# Minibinder side chains at the Acel_1550 interface

A site built from a helix, a strand and loops poses a mixed chemical problem: a binder must cover nonpolar surface while accommodating charged side chains and exposed backbone. The UPF0102 protein Acel_1550, from Actinomycetes, presented such a site to a 93-residue helical minibinder. All complexes here were modeled, and the binding outcomes are predictions drawn from them, not measurements.

Target sequence: MAGTASAREALGRFGEELAAQHLQTLGMTILARNWRCRSGELDIVARDGYTLVVCEVKTRRGVGFGEPLESVTPRKAARLRQLAVAWLTEHAATRVDTTEGTHGYTAVRFDVVAILHRKEDGPTIEYVRGAF

Starting binder: SEEEEGEEIDEKEIKKFMKSLKDLKLPEQIKKREKILKRIKRQVEKLEKELKELRKKSGGKKTKKIKELEKKIRFLRKSGIHISFQLIDAKLQ

The predicted pose of the binder on its target:
């Protein structure tokens, strides 16, 4: 059997894929997954029109009794905010039409997708637009 | 008023808006930031359409009007991003 770390990695990849697909069904374009820089990592970076969307993906395996979707802590939110600035700085000049002045974003939004896996059921998805 | 504020937004109006938030309670600050962010998004969309048409007419050459519009769009996008982060900060309090 695969080790616990391998199973956890597979669950995480599956949850991220479901999250990305969900955002695409909402009309977003996925720009990056697991984007890393010196300061950390962003789960999903997407575009919703002229809005940059940073989406945190939470995946739970559990038998919890009706546990609510947990909020992103203020410390985590501050880190994600810094990473969004880093992403914007790094990608300011990478758009195909940068000479036309249409390459930027007008807003930033942080979303959360929570994936709950249960043995008897398929995964469930909870999506929070503008979670913080 | 809506008539005096209109759809046009410039640097002076953004500065005036920021000063107007100073004495407001947090929920009202959030509402006003959401409102101006929506206006900024709408104006950028309008200006992007105008820019696209102007570029077609000029065959891709950068006229004075195109450069002015690009500058205004860059300013509005920068303002919108700034206000977005302010909204995020306000919601975390």
């Amino acid at each position: 059997m695969a080790g616990t770390a391998s199973a956890r990695e597979a669950l995480g990849r599956f949850g991220e894929e479901l999250a990305a697909q969900h955002l695409q069904t909402l009309g977003m374009t996925i720009l990056a997954r697991n984007w890393r820089c010196r300061s950390g990592e962003l789960d999903i970076v997407a575009r919703d029109g002229y809005t940059l969307v940073v989406c945190e993906v939470k995946t739970r395996r559990g038998v919890g009794f009706g546990e609510p979707l947990e909020s992103v802590t203020p410390r985590k939110a501050a880190r994600l905010r810094q990473l969004a600035v880093a992403w914007l700085t790094e990608h300011a000049a990478t758009r195909v039409d940068t000479t036309e002045g249409t390459h930027g974003y007008t807003a930033v939004r942080f979303d959360v997708v929570a994936i709950l896996h249960r043995k008897e059921d398929g995964p469930t998805i909870e999506y929070v637009r503008g979670a913080f | 008023s809506e008539e005096e504020e209109g759809e046009e937004i410039d640097e002076k109006e953004i500065k005036k808006f920021m000063k107007s938030l100073k004495d407001l309670k947090l929920p009202e600050q959030i509402k006003k930031r959401e409102k101006i962010l929506k206006r900024i998004k709408r104006q950028v969309e309008k200006l992007e359409k105008e820019l696209k048409e102007l570029r077609k007419k000029s065959g891709g050459k950068k006229t004075k009007k195109i450069k002015e519009l690009e500058k205004k769009i860059r300013f509005l996008r920068k303002s919108g991003i700034h206000i977005s982060f302010q909204l995020i900060d306000a919601k975390l309090q």

Each mutant was made from the running best and compared with it. Swaps always refer to binder residues.

## The target strand

Binding was modeled for L37→Y, which hurt it badly. On binder helix 2, both leucine and tyrosine rested against target A107. The larger, more polar ring may have fitted poorly, but the contacts did not explain the loss.

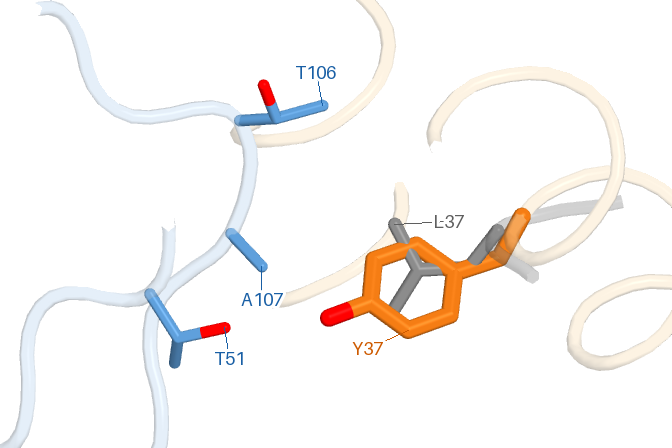
L37→Y near target T51, T106 and A107, with the old side chain gray, the new one orange and target residues blue. Dashes in these pictures mark polar contacts in a single prediction; some don't hold up in repeat predictions, and the text doesn't count them.

The binder bearing K31→E and S84→H was predicted to fall far short of the running best. K31, on helix 2, had no lasting target contact. S84, on helix 3, lay against target A107 and V108 and hydrogen-bonded to the V108 backbone. The mutant could not be placed reliably, and neither swap could be blamed alone.

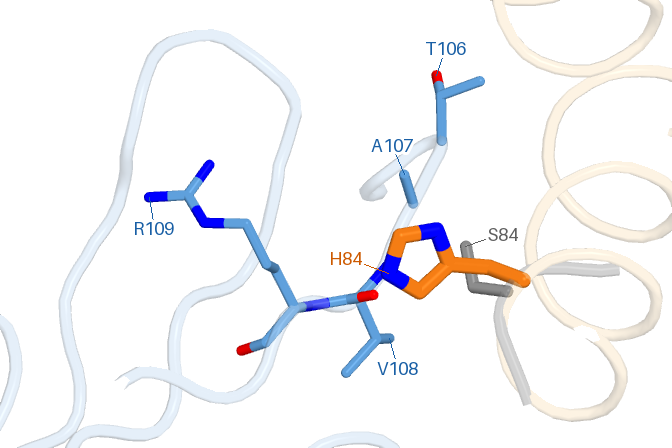
S84→H overlaid on the earlier pose, beside target A107 and V108.

S84→N had a large consequence for predicted complex formation: a loss. With only this serine replaced, there was again no dependable binding arrangement. Asparagine can also form hydrogen bonds, so serine's small size probably mattered this close to the target strand.

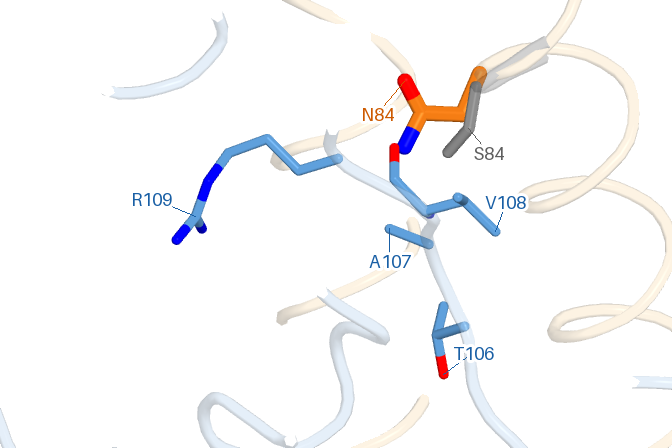
S84→N overlaid on the earlier pose, along target T106 to R109.

## The target helix

In mutant F85→D, predicted binding was sharply diminished. The phenylalanine, on helix 3, had covered target R81, A84, V85, L88 and V108, whereas the mutant's placement was uncertain. Burying a carboxylate on this mostly nonpolar patch was probably costly, even with an arginine nearby.

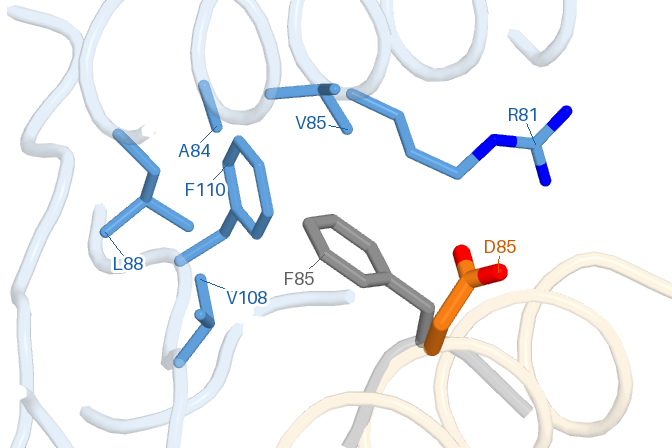
F85→D overlaid on the earlier pose, among target R81, V85, L88 and V108.

Consider F85→L, which improved predicted binding. Leucine kept the contacts with target R81 and V85 and gave up the rest, while binder I81 reached target L88. A smaller hydrophobic side chain may have let the helices settle together more comfortably. This mutant became the running best.

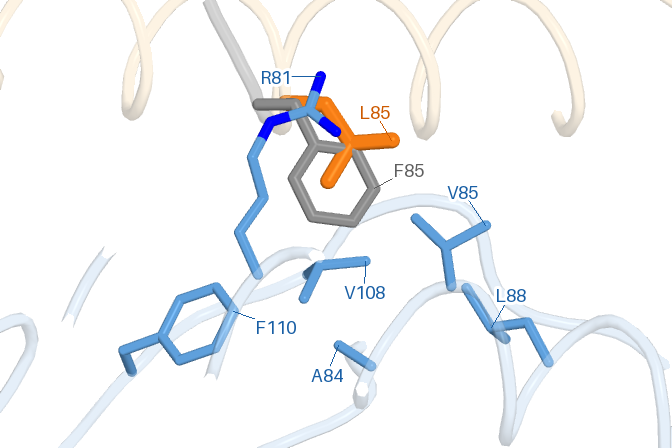
F85→L among target R81, A84, V85 and L88.

Binding was computed for D89→Q, which hurt it severely. The aspartate, on helix 3, had formed a salt bridge with target R81. With neutral glutamine no convincing complex emerged, suggesting that the charge pair helped hold the binder in place.

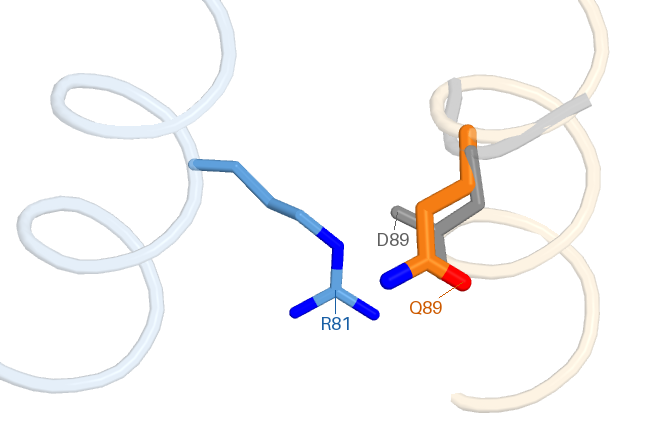
D89→Q overlaid on the earlier pose, opposite target R81.

## The target loops and the length of binder helix 3

The binder bearing E48→F and R55→K outperformed the running best in the predictions. On helix 2, F48 kept the glutamate's contact with target Y50 and added T98. K55 leaned on target T98, where arginine had hydrogen-bonded to the T99 backbone. Binder L51 and K52 also met target T98, and binder E70 met target V96, while binder I81 left target A107 and V108. Broader coverage of the loop plausibly explained the gain, though neither swap was tested alone. Both were carried forward.

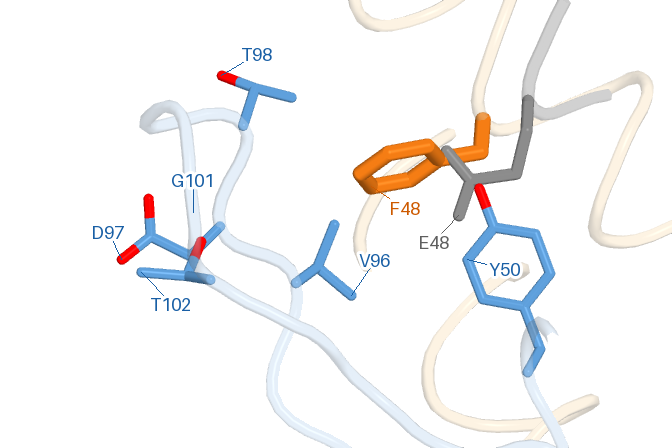
E48→F with target Y50, V96, D97 and T98.

For L85→A, the predicted consequence was a large loss. Leucine had touched target R81 and V85, but alanine met target L88 instead, with the binder in a different pose. A methyl group was apparently too small to fill the space and maintain the earlier arrangement.

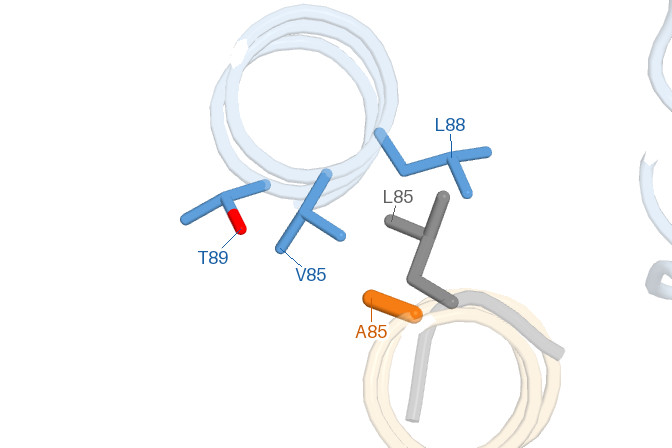
L85→A near target V85, L88 and T89, with the old binder overlaid on the new pose.

In mutant L92→I, predicted binding was preserved. At the end of helix 3, isoleucine retained target P74 and A77 and added A78. This edge seemed to accept either branched shape, and the running best kept leucine.

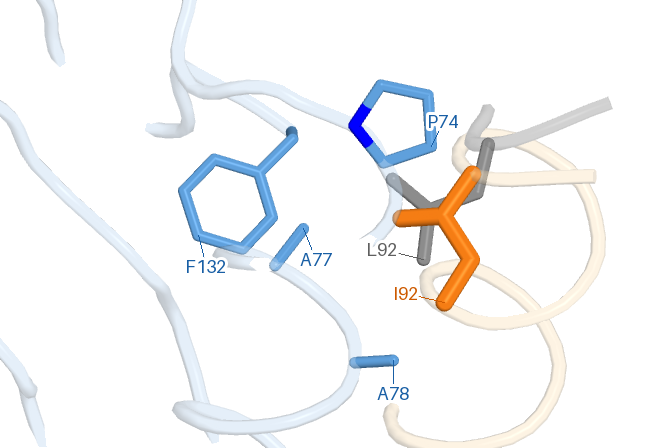
L92→I with target P74, A77, A78 and F132.

Consider I73→V with G80→T, which greatly worsened predicted binding. On helix 3, I73 had rested on target V96, and G80 had grazed target T106 and A107. The mutant had no trustworthy placement. Threonine may have crowded the target where glycine left room, but shortening the isoleucine could also have contributed.

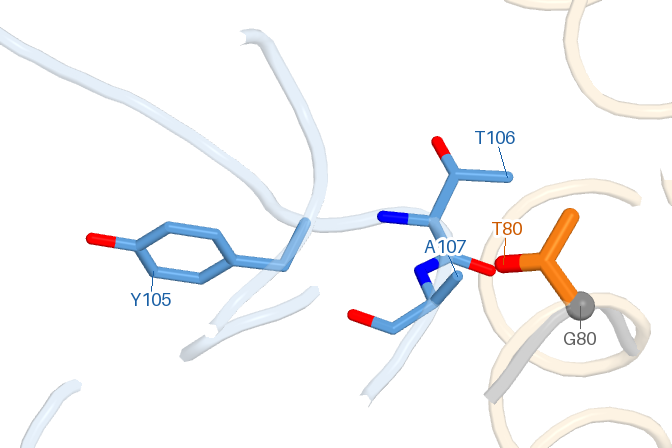
G80→T overlaid on the earlier pose, beside target Y105, T106 and A107.

Binding was modeled for I40→T with V44→Y, which hurt it. On helix 2, position 40 lost its faint contact with target T106, while Y44 kept T106 and added target Y50. Binder I81 regained target A107 and V108, but binder F48, L51 and K52 all lost target T98. Releasing that part of the loop may have outweighed the new contacts.

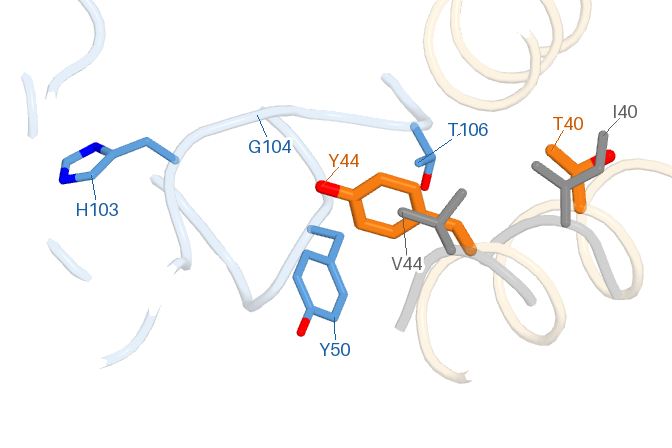
V44→Y and I40→T with target Y50, H103, G104 and T106.

The binder bearing K78→S was predicted to perform like the running best. Lysine and serine at this helix 3 position each only brushed target T94, so the length and charge seemed to contribute little. The swap was not kept.

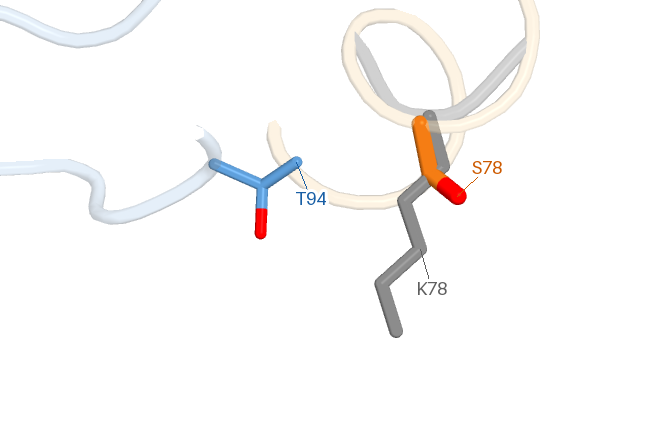
K78→S beside target T94.

For K78→T, the computed consequence was no real difference in complex formation. Threonine made the same glancing contact with target T94, again suggesting a tolerant position. Lysine stayed.

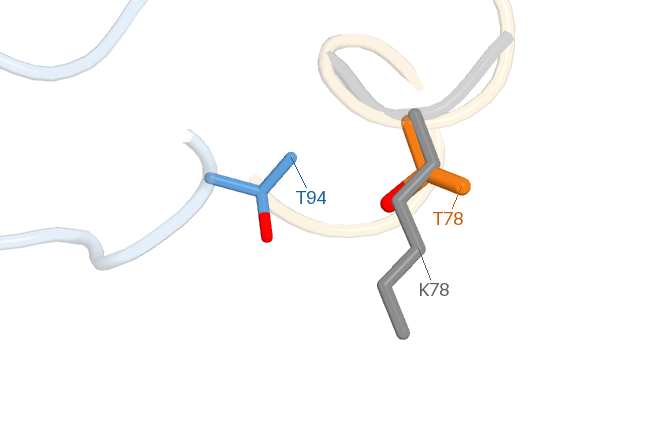
K78→T beside target T94.

In the mutant combining R74→I and G80→N, predicted binding was greatly diminished. R74, on helix 3, had lain against target V96, with binder G80 close to target T106 and A107. No reliable complex was obtained. Both mutants that enlarged G80 fared badly, which suggested a lack of room, but each also altered a residue touching target V96.

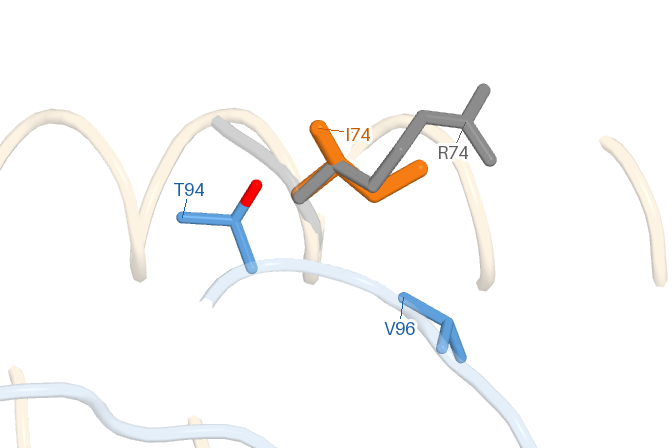
R74→I overlaid on the earlier pose, near target T94 and V96.

## Around target Y50 and T98

Consider R77→F, which improved predicted binding. The arginine, on helix 3, had contacted target T94, G104, Y105 and T106 and hydrogen-bonded to the R95 backbone. Phenylalanine gave up that bond but touched all those residues, plus target Y50 and V96. Its ring probably filled the space between the loops better than a flexible, charged chain.

Elsewhere, binder I40, V44 and F48 gained contacts with target T106, Y50 and V96, respectively. Binder K55 left target T98, and binder I81 lost both its packing and its backbone hydrogen bond with target T106. This mutant became the running best.

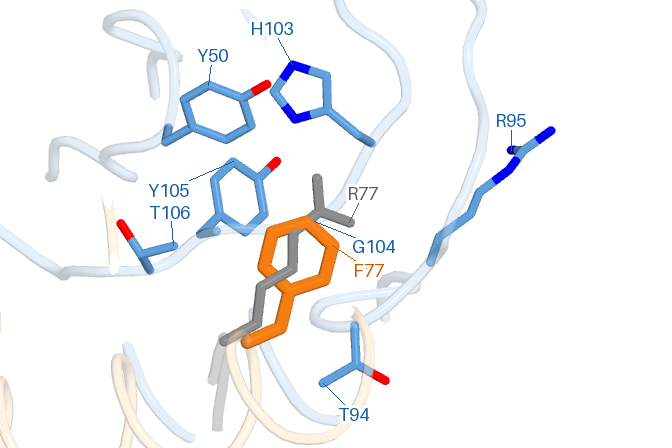
R77→F among target Y50, T94, R95, Y105 and T106.

Binding was computed for F48→L, which neither helped nor hurt it. Leucine held target Y50 and H103 but let go of V96, D97 and T98. Binder R74 gained target V96, while binder F77 lost target Y50. An aromatic ring therefore seemed dispensable at position 48, although F48 was retained.

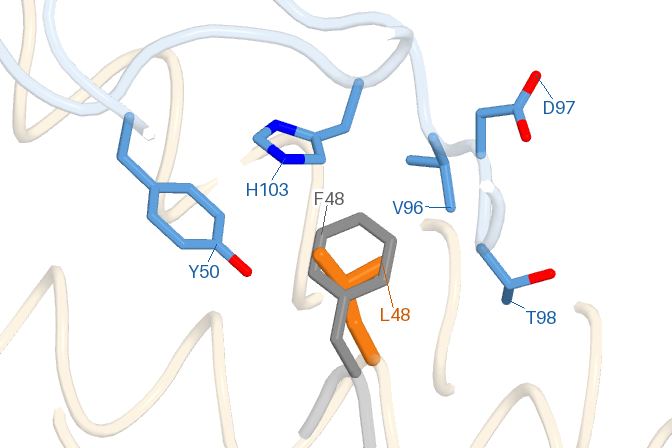
F48→L with target Y50, V96, T98 and H103.

The binder bearing F48→R performed like the running best in the predictions. Arginine lay against target Y50, T98 and H103, hydrogen-bonding to Y50 and to the backbone of D97, T98 and T99. Binder R74 gained target V96, and binder D89 lost its packing against target R81. Polar bonds may have compensated for the missing ring, but the swap was not carried forward.

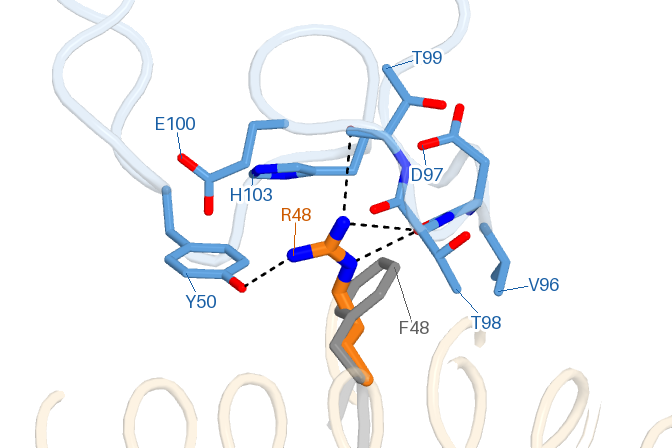
F48→R with target Y50, D97, T98, T99 and H103.

For K52→T, the predicted consequence was no appreciable difference. The lysine, on helix 2, had rested on target T98, which the shorter threonine only skimmed. That contact alone apparently mattered little, and K52 stayed.

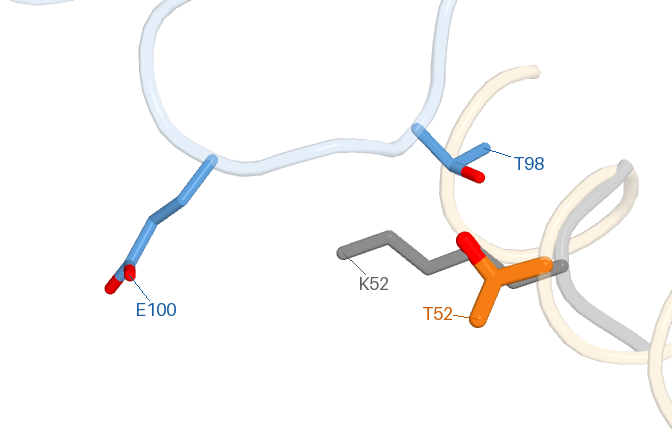
K52→T near target T98 and E100.

## The whole interface

The best design overall carried E48→F, R55→K, R77→F and F85→L. It was predicted to bind far better than the start, and its interface was modeled with confidence.

Final binder: SEEEEGEEIDEKEIKKFMKSLKDLKLPEQIKKREKILKRIKRQVEKLFKELKELKKKSGGKKTKKIKELEKKIRFLFKSGIHISLQLIDAKLQ

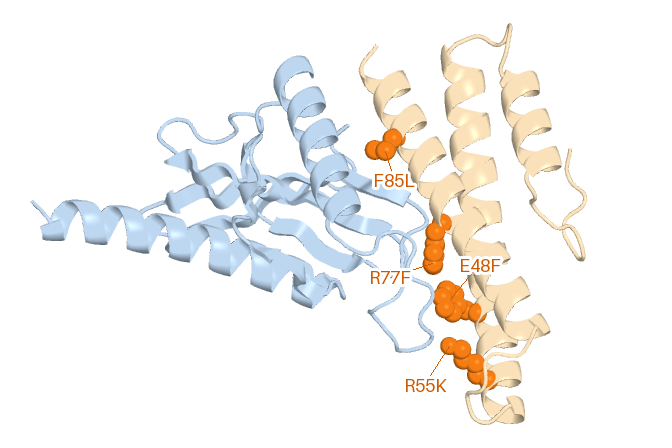
The final complex, with the target pale blue, the binder pale orange and side chains that differ from the start as orange spheres.

Along the target's strand and helix, the predictions favored a small serine at binder position 84, bonded to the target V108 backbone, a medium hydrophobic leucine at 85, and an aspartate at 89 paired with target R81. Binder I88 and L92 extended the nonpolar contact to target F132.

At the loops, the predictions favored phenylalanine at binder position 77 and helix 2 lying against target Y50 and T98. Binder position 48 accepted phenylalanine, leucine or arginine, and positions 52, 78 and 92 tolerated the swaps tried.

The predictions argued against tyrosine at binder position 37, larger residues at 84, alanine or aspartate at 85, and loss of the charge at 89. Less certainly, because those swaps came in pairs, they also argued against added bulk at binder V44 or G80.